Nanobody variants against a Xanthomonas LprI-like protein

The target is a lysozyme inhibitor LprI-like N-terminal domain-containing protein from Xanthomonas.

Target sequence, possibly a single domain: MKRNTMLALVVVLGGLPALAHAQDCEEGATTAAQVRNCLSGKDDALLDKAYAETLRRARTQDATLAPKLSLAQASWLKFAQDSCEYTVASSTLQTNSNDARLMCMQTFIQARIRVLNGYQRALEQER

Starting nanobody, numbered sequentially along the chain: QVQLVESGGGLVQAGGSLRLSCGASGTEYLPLTMGWYRQASGKQRELVASITLDGSTNYADSVKGRFTISRDNAKNTVYLQMNSLKPEDTAVYYCKAEILGSVRIYDYWGQGTQVTVSS

The two are predicted to dock like this:
Amino acid sequence: MKRNTMLALVVVLGGLPALAHAQDCEEGATTAAQVRNCLSGKDDALLDKAYAETLRRARTQDATLAPKLSLAQASWLKFAQDSCEYTVASSTLQTNSNDARLMCMQTFIQARIRVLNGYQRALEQER
Amino acid sequence: QVQLVESGGGLVQAGGSLRLSCGASGTEYLPLTMGWYRQASGKQRELVASITLDGSTNYADSVKGRFTISRDNAKNTVYLQMNSLKPEDTAVYYCKAEILGSVRIYDYWGQGTQVTVSS
Repeated sequence: MKRNTMLALVVVLGGLPALAHAQDCEEGATTAAQVRNCLSGKDDALLDKAYAETLRRARTQDATLAPKLSLAQASWLKFAQDSCEYTVASSTLQTNSNDARLMCMQTFIQARIRVLNGYQRALEQER
Repeated sequence: QVQLVESGGGLVQAGGSLRLSCGASGTEYLPLTMGWYRQASGKQRELVASITLDGSTNYADSVKGRFTISRDNAKNTVYLQMNSLKPEDTAVYYCKAEILGSVRIYDYWGQGTQVTVSS
């Protein structure tokens, strides 16, 4: 529940964070593009959070891990960007190329969040 | 927010040495690349030296053999050891950090520190 009691009383937030994120992006938006840009920004924030948490845990485990994780993240970004340029260039659909690129990147971002969270689960199992 | 703070500038006689430092604060991320740029009065800003997270370095030809860049990843700090300084090294020296957030690499710049080499 990310809002105060007033909103909780109105909406009845039942632990559905993904729906809450989509509803937040629709509030105040007047175009589909505004909603898409807002959702892309929320995915970026979730990736930032997962990466920062993984980086903090890496530092606690061994000081030499943080540079390795940071380099891996940079390599992942380059790979994702190049992959999405291929996807956009090879598409036969008449779609706005910027929108197609954003949708492609969101797929990579969501997968990367799962990978980063998997590093946390591995560390928890070793405890 | 991310802040870059330079130190170590000043006035020095030709042939002397200075050591510049630049610390990055306000971020949880390691900069992928840190570096030093300089701008003499009336000239364009130019790269002096850069160092990547894996330790690879790049130097301007005019400073090779005299300047050494290094970094301390635990402190998010980059250093520039400047030896055999010449009057032509006189400039404002700016620290730059390239930091990966989620899907963007952001450039951050310090405010600059003056280096003056007198003859």

All structures and effects on binding described here were computed, and none has been tested experimentally.

Mutant 1. Leu53Thr in the nanobody's CDR2 and Ser102Thr in CDR3 were together predicted to be deleterious relative to the starting design, the first baseline. Leu53 had rested against target Pro67, Ser70 and Leu71, whereas the shorter threonine reached only Leu71. Thr102 still hydrogen-bonded to target Asp48 and added packing with Asp44 and Leu47. Thinner nonpolar coverage at 53 may have outweighed these additions, but the swaps were not tested separately.

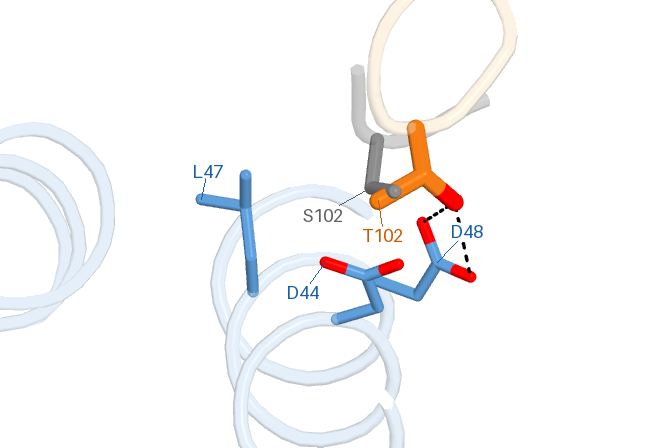
Ser102Thr beside target Asp44, Leu47 and Asp48, with the old side chain gray, the new one orange and target residues blue. Each close-up shows one of several predicted models, with close polar atoms joined by dashes; the text counts only contacts that most of the models share.

Mutant 2. Glu28Arg in CDR1, combined with Leu53Arg, gave a large predicted loss. The complex could not be modeled reliably, so the new contacts were unknown. Glu28 had formed a salt bridge with target Arg56 and a backbone hydrogen bond to Arg59. Charge repulsion there, or a bulky charge on the largely nonpolar patch under position 53, could have been responsible.

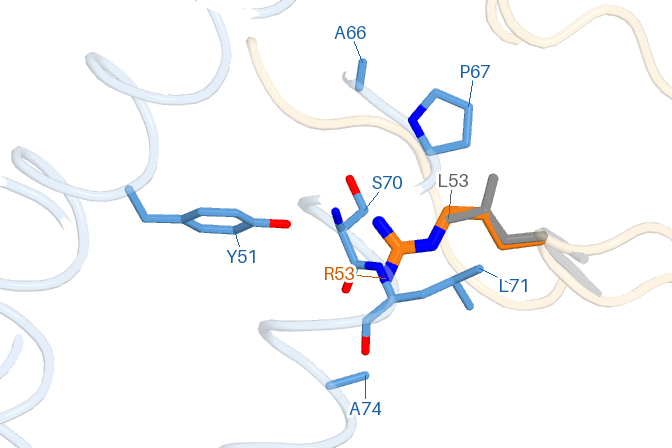
Leu53Arg overlaid on the earlier design's pose, near target Pro67, Ser70 and Leu71.

Mutant 3. Glu28Thr was predicted to be neutral, and the baseline stood. Threonine gave up the salt bridge with target Arg56 but retained the backbone hydrogen bond to Arg59. The negative charge therefore appeared dispensable, perhaps because water competes effectively with surface ion pairs.

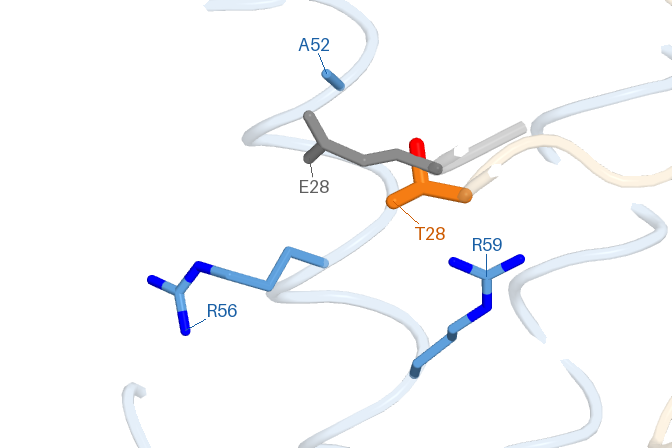
Glu28Thr with target Ala52, Arg56 and Arg59.

Mutant 4. With Gly101Lys in CDR3, predicted affinity rose, and this mutant became the baseline. Like the glycine, Lys101 only grazed target Asp48. Nearby, nanobody Leu100 gained packing against target Leu77, while Ser102 stopped packing on Asp48. A positive charge near the aspartate or a less flexible loop may have helped, although the lysine's own contacts did not explain the gain.

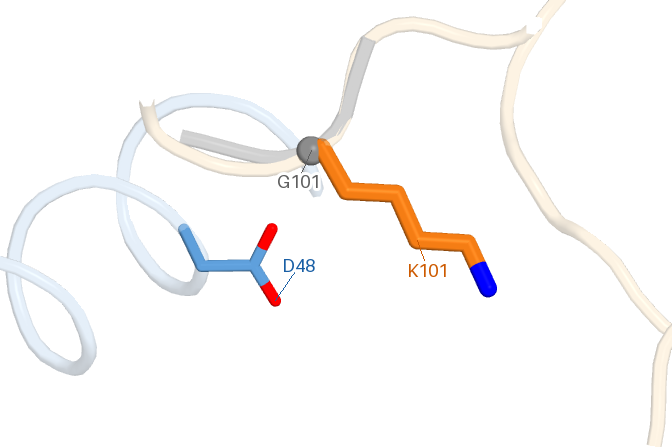
Gly101Lys beside target Asp48.

Mutant 5. Val103Thr in CDR3 left predicted affinity essentially unchanged and was not retained. Threonine, which has nearly the shape of valine, lay against the same target residues, Trp76, Leu77 and Ile109. Nanobody Ser102 also gained a hydrogen bond to target Asp44. This hydrophobic site seemed to tolerate a hydroxyl when the branched shape was preserved.

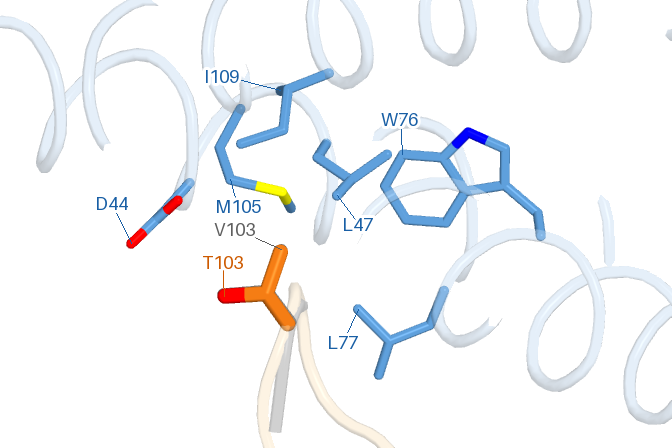
Val103Thr among target residues including Trp76, Leu77 and Ile109.

Mutant 6. For Leu53Met, predicted affinity fell. In the baseline, Leu53 touched target Pro67 and Leu71, and methionine touched these and Ser70 as well, so the contacts did not account for the loss. Branched leucine may have fitted the patch more snugly than a flexible, linear side chain.

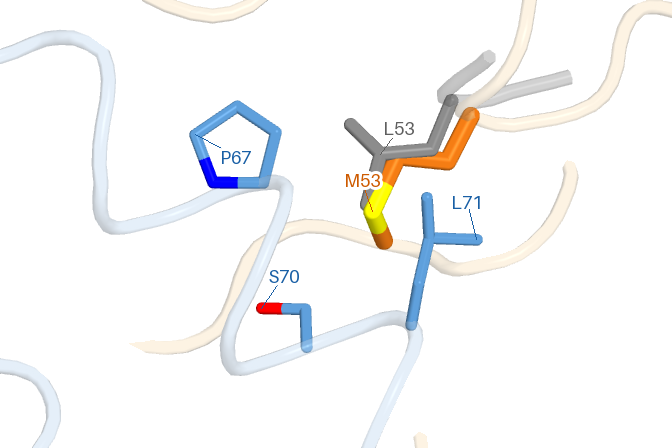
Leu53Met with target Pro67, Ser70 and Leu71.

Mutant 7. Leu30Gln in CDR1 was predicted to make little difference, and leucine was kept. The contacts shifted from target Ala66 and Pro67 to Pro67 and Ser70. In CDR3, Leu100 picked up target Tyr51, and Ser102 regained its packing on Asp48. Position 30 apparently could accept an uncharged polar side chain.

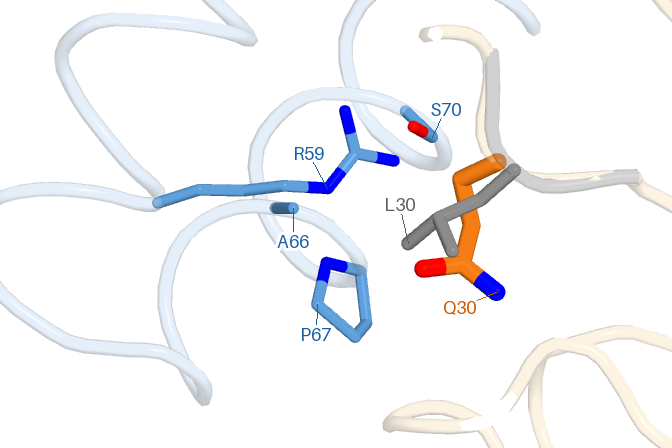
Leu30Gln near target Ala66, Pro67 and Ser70.

Mutant 8. Leu100Asp in CDR3 was predicted to be strongly deleterious. Leucine had nestled against target Gln73, Ala74 and Leu77, but aspartate merely brushed these residues and Tyr51. Nanobody Val103 also lost its hold on target Trp76 and Leu77. A short, charged group probably could not replace the hydrophobic packing, and the disturbance seemed to spread along the loop.

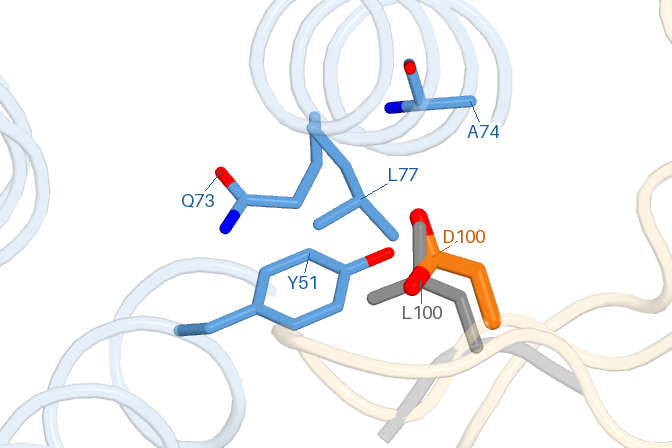
Leu100Asp with target Tyr51, Gln73, Ala74 and Leu77.

Mutant 9. Ser102Gly produced a predicted gain and joined Lys101 in the new baseline. Serine's hydrogen bond to the backbone of target Asp44 disappeared, while the bond from its own backbone to Asp48 survived. The backbone of nanobody Val103 now bonded to Asp44, although Leu100 lost contact with target Leu77. Removing the side chain may have let the loop's main chain settle more favorably against the helix bearing both aspartates.

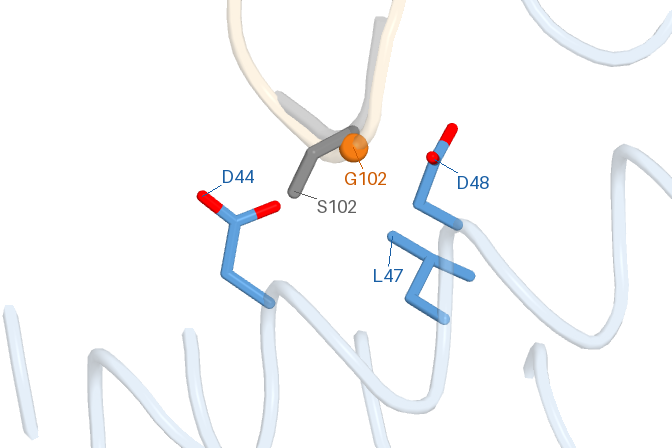
Ser102Gly beside target Asp44, Leu47 and Asp48.

Mutant 10. When Leu30Arg was paired with Val103Ile, predicted affinity fell sharply. No dependable binding pose emerged. In the baseline, Leu30 had covered target Ala66 and Pro67, and Val103 had fitted against Trp76, Leu77 and Ile109. Arginine may have been too long or too charged for the first site, or isoleucine too large for the second, but neither swap was isolated.

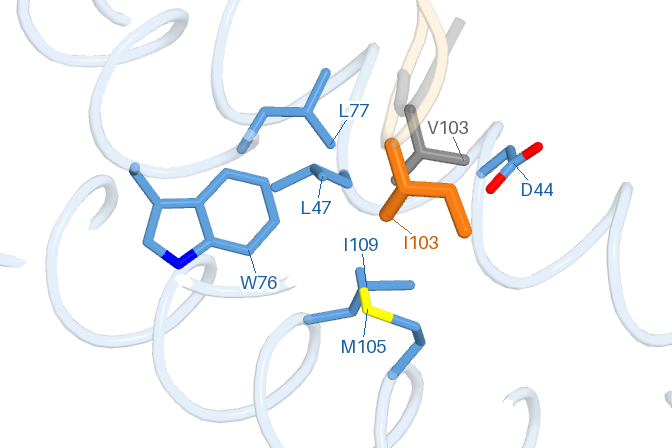
Val103Ile among target residues including Trp76, Leu77 and Ile109.

Mutant 11. Tyr29Glu in CDR1 and Lys101Arg were jointly predicted to be neutral, and neither was adopted. Tyr29 had hydrogen-bonded to target Asp48 and packed against Tyr51 and Ala52. Of these contacts, glutamate kept only Tyr51, and it brought a like charge close to Asp48. Arg101, however, formed a salt bridge with Asp48, which lysine had hardly reached. Nanobody Glu28 also gained a salt bridge with target Arg59 and packing on Arg56, and Leu100 recovered Leu77. Favorable and unfavorable changes may have canceled.

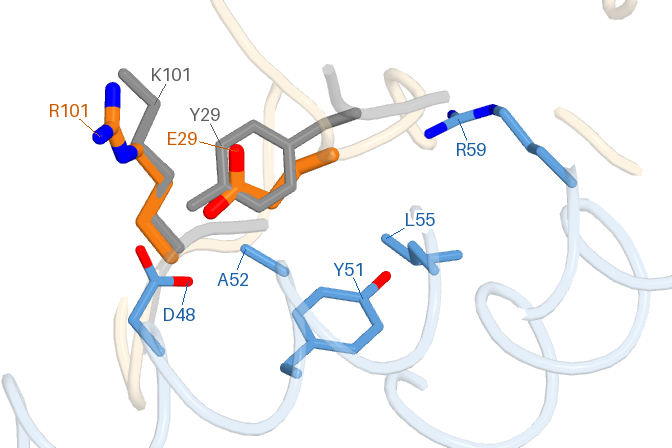
Tyr29Glu and Lys101Arg with target residues including Asp48, Tyr51 and Ala52.

Mutant 12. A predicted loss followed Leu32Tyr in CDR1. Leucine had spanned target Ser70 and Ala74, whereas tyrosine contacted only Ala74. The large, rigid ring was probably a poorer match for these small helical residues than the aliphatic side chain.

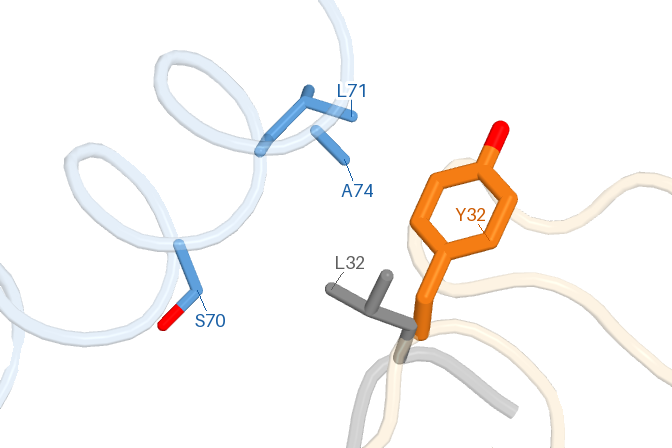
Leu32Tyr with target Ser70, Leu71 and Ala74.

Mutant 13. Leu100Pro caused a large fall in predicted affinity. Leu100 had packed against target Gln73 and Ala74, but proline made no persistent contact, and nanobody Leu32 lost target Ser70. A new salt bridge between nanobody Lys101 and target Asp48 did not make up for this. Together with the aspartate mutant, the result suggested that position 100 needed a nonpolar side chain long enough to reach the helix. Proline may also have distorted the loop.

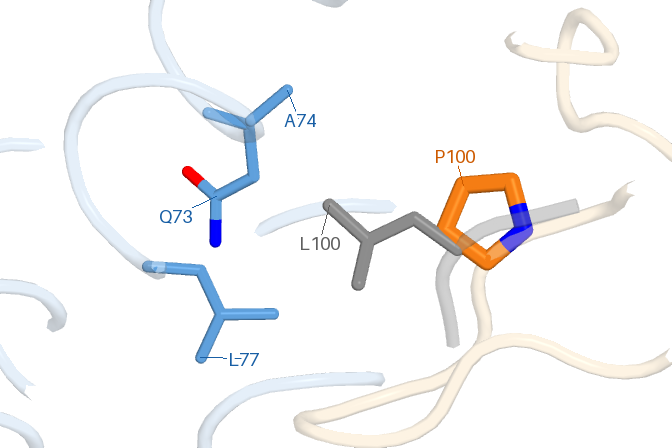
Leu100Pro with target Gln73, Ala74 and Leu77.

Mutant 14. Lys101Tyr was predicted to be deleterious. Tyrosine packed on target Asp48, whereas lysine had only skimmed Asp44 and Asp48. Nanobody Tyr29 gained a hydrogen bond to the Asp48 backbone and Leu100 touched target Leu77 again, but Val103 lost its backbone bond to Asp44. Since lysine had outperformed both glycine and tyrosine, and arginine had appeared in a neutral pair, positive charge seemed to suit this acidic surface.

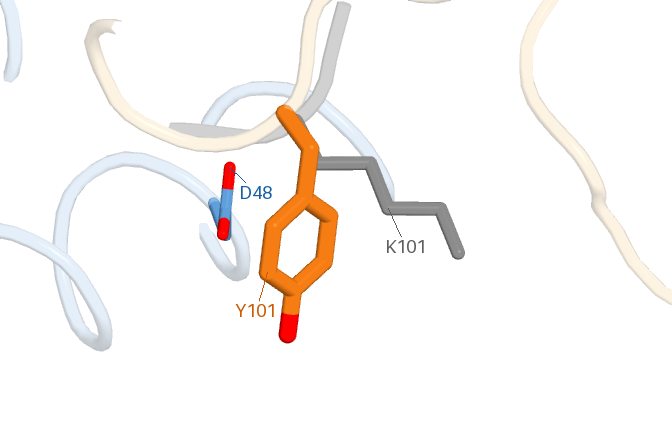
Lys101Tyr beside target Asp48.

Mutant 15. Tyr29His and Leu30Val were together predicted to be beneficial, and both entered the baseline. Histidine preserved the hydrogen bond to target Asp48 and the packing on Tyr51, while exchanging Ala52 for Leu55. Valine kept target Ala66 and Pro67 and added both packing and a backbone hydrogen bond with Ser70. Elsewhere, nanobody Glu28 packed on target Arg56, and framework Asn73 reached target Pro67. Nanobody Leu100 traded target Ala74 for Leu77, and Leu32 lost Ser70. The smaller side chains may have let CDR1 sit closer, though neither could be credited alone.

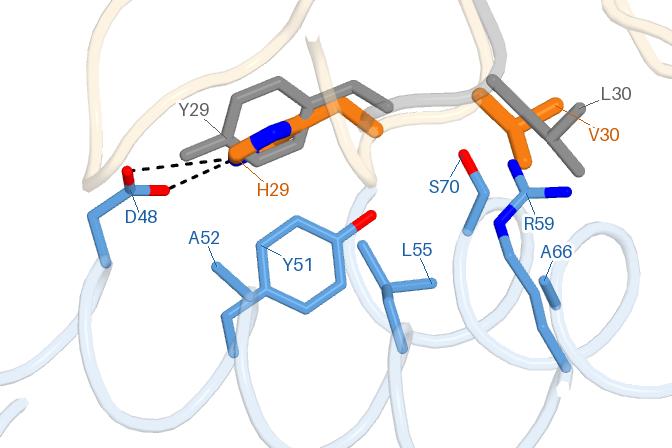
Tyr29His and Leu30Val with target residues including Asp48, Tyr51, Leu55, Ala66 and Ser70.

Mutant 15 was the best design overall, carrying Tyr29His, Leu30Val, Gly101Lys and Ser102Gly. It showed a large predicted gain over the starting nanobody, and its interface was modeled with confidence.

Final sequence: QVQLVESGGGLVQAGGSLRLSCGASGTEHVPLTMGWYRQASGKQRELVASITLDGSTNYADSVKGRFTISRDNAKNTVYLQMNSLKPEDTAVYYCKAEILKGVRIYDYWGQGTQVTVSS

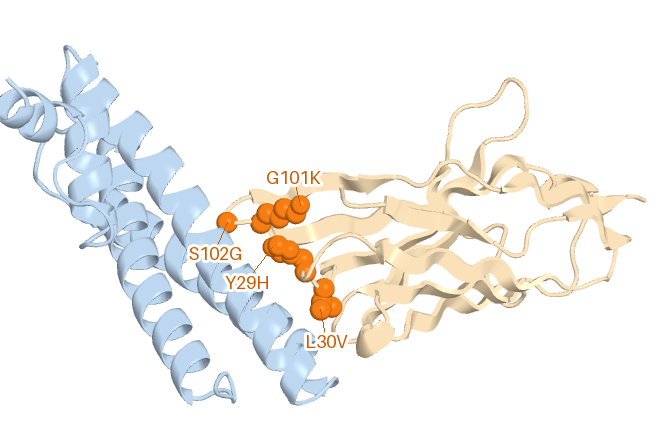
The final complex, with the target pale blue, the nanobody pale orange and side chains that differ from the start as orange spheres.

The predictions favored compact nonpolar side chains against this target's helices. Nanobody Leu100, on target Gln73 and Leu77, was especially sensitive to replacement. Leucine was also preferred at 53, over target Ser70 and Leu71, and at 32, over Ala74. A small branched residue, valine or threonine, suited position 103 against target Trp76, Leu77 and Ile109.

Near target Asp44 and Asp48, the models favored lysine at nanobody position 101 and glycine at 102, with backbone hydrogen bonds from 102 and 103. In CDR1 they favored His29 and Val30 as a pair, linking target Asp48, Tyr51 and Leu55 with Ala66, Pro67 and Ser70. Position 28 bonded to target Arg59 through its backbone and did not appear to need a negative charge.

The predictions argued most strongly against aspartate or proline at nanobody position 100, and also against methionine at 53 and tyrosine at 32 or 101. Glu28Arg with Leu53Arg and Leu30Arg with Val103Ile were strongly disfavored, and Leu53Thr with Ser102Thr less severely, but these verdicts applied only to the pairs.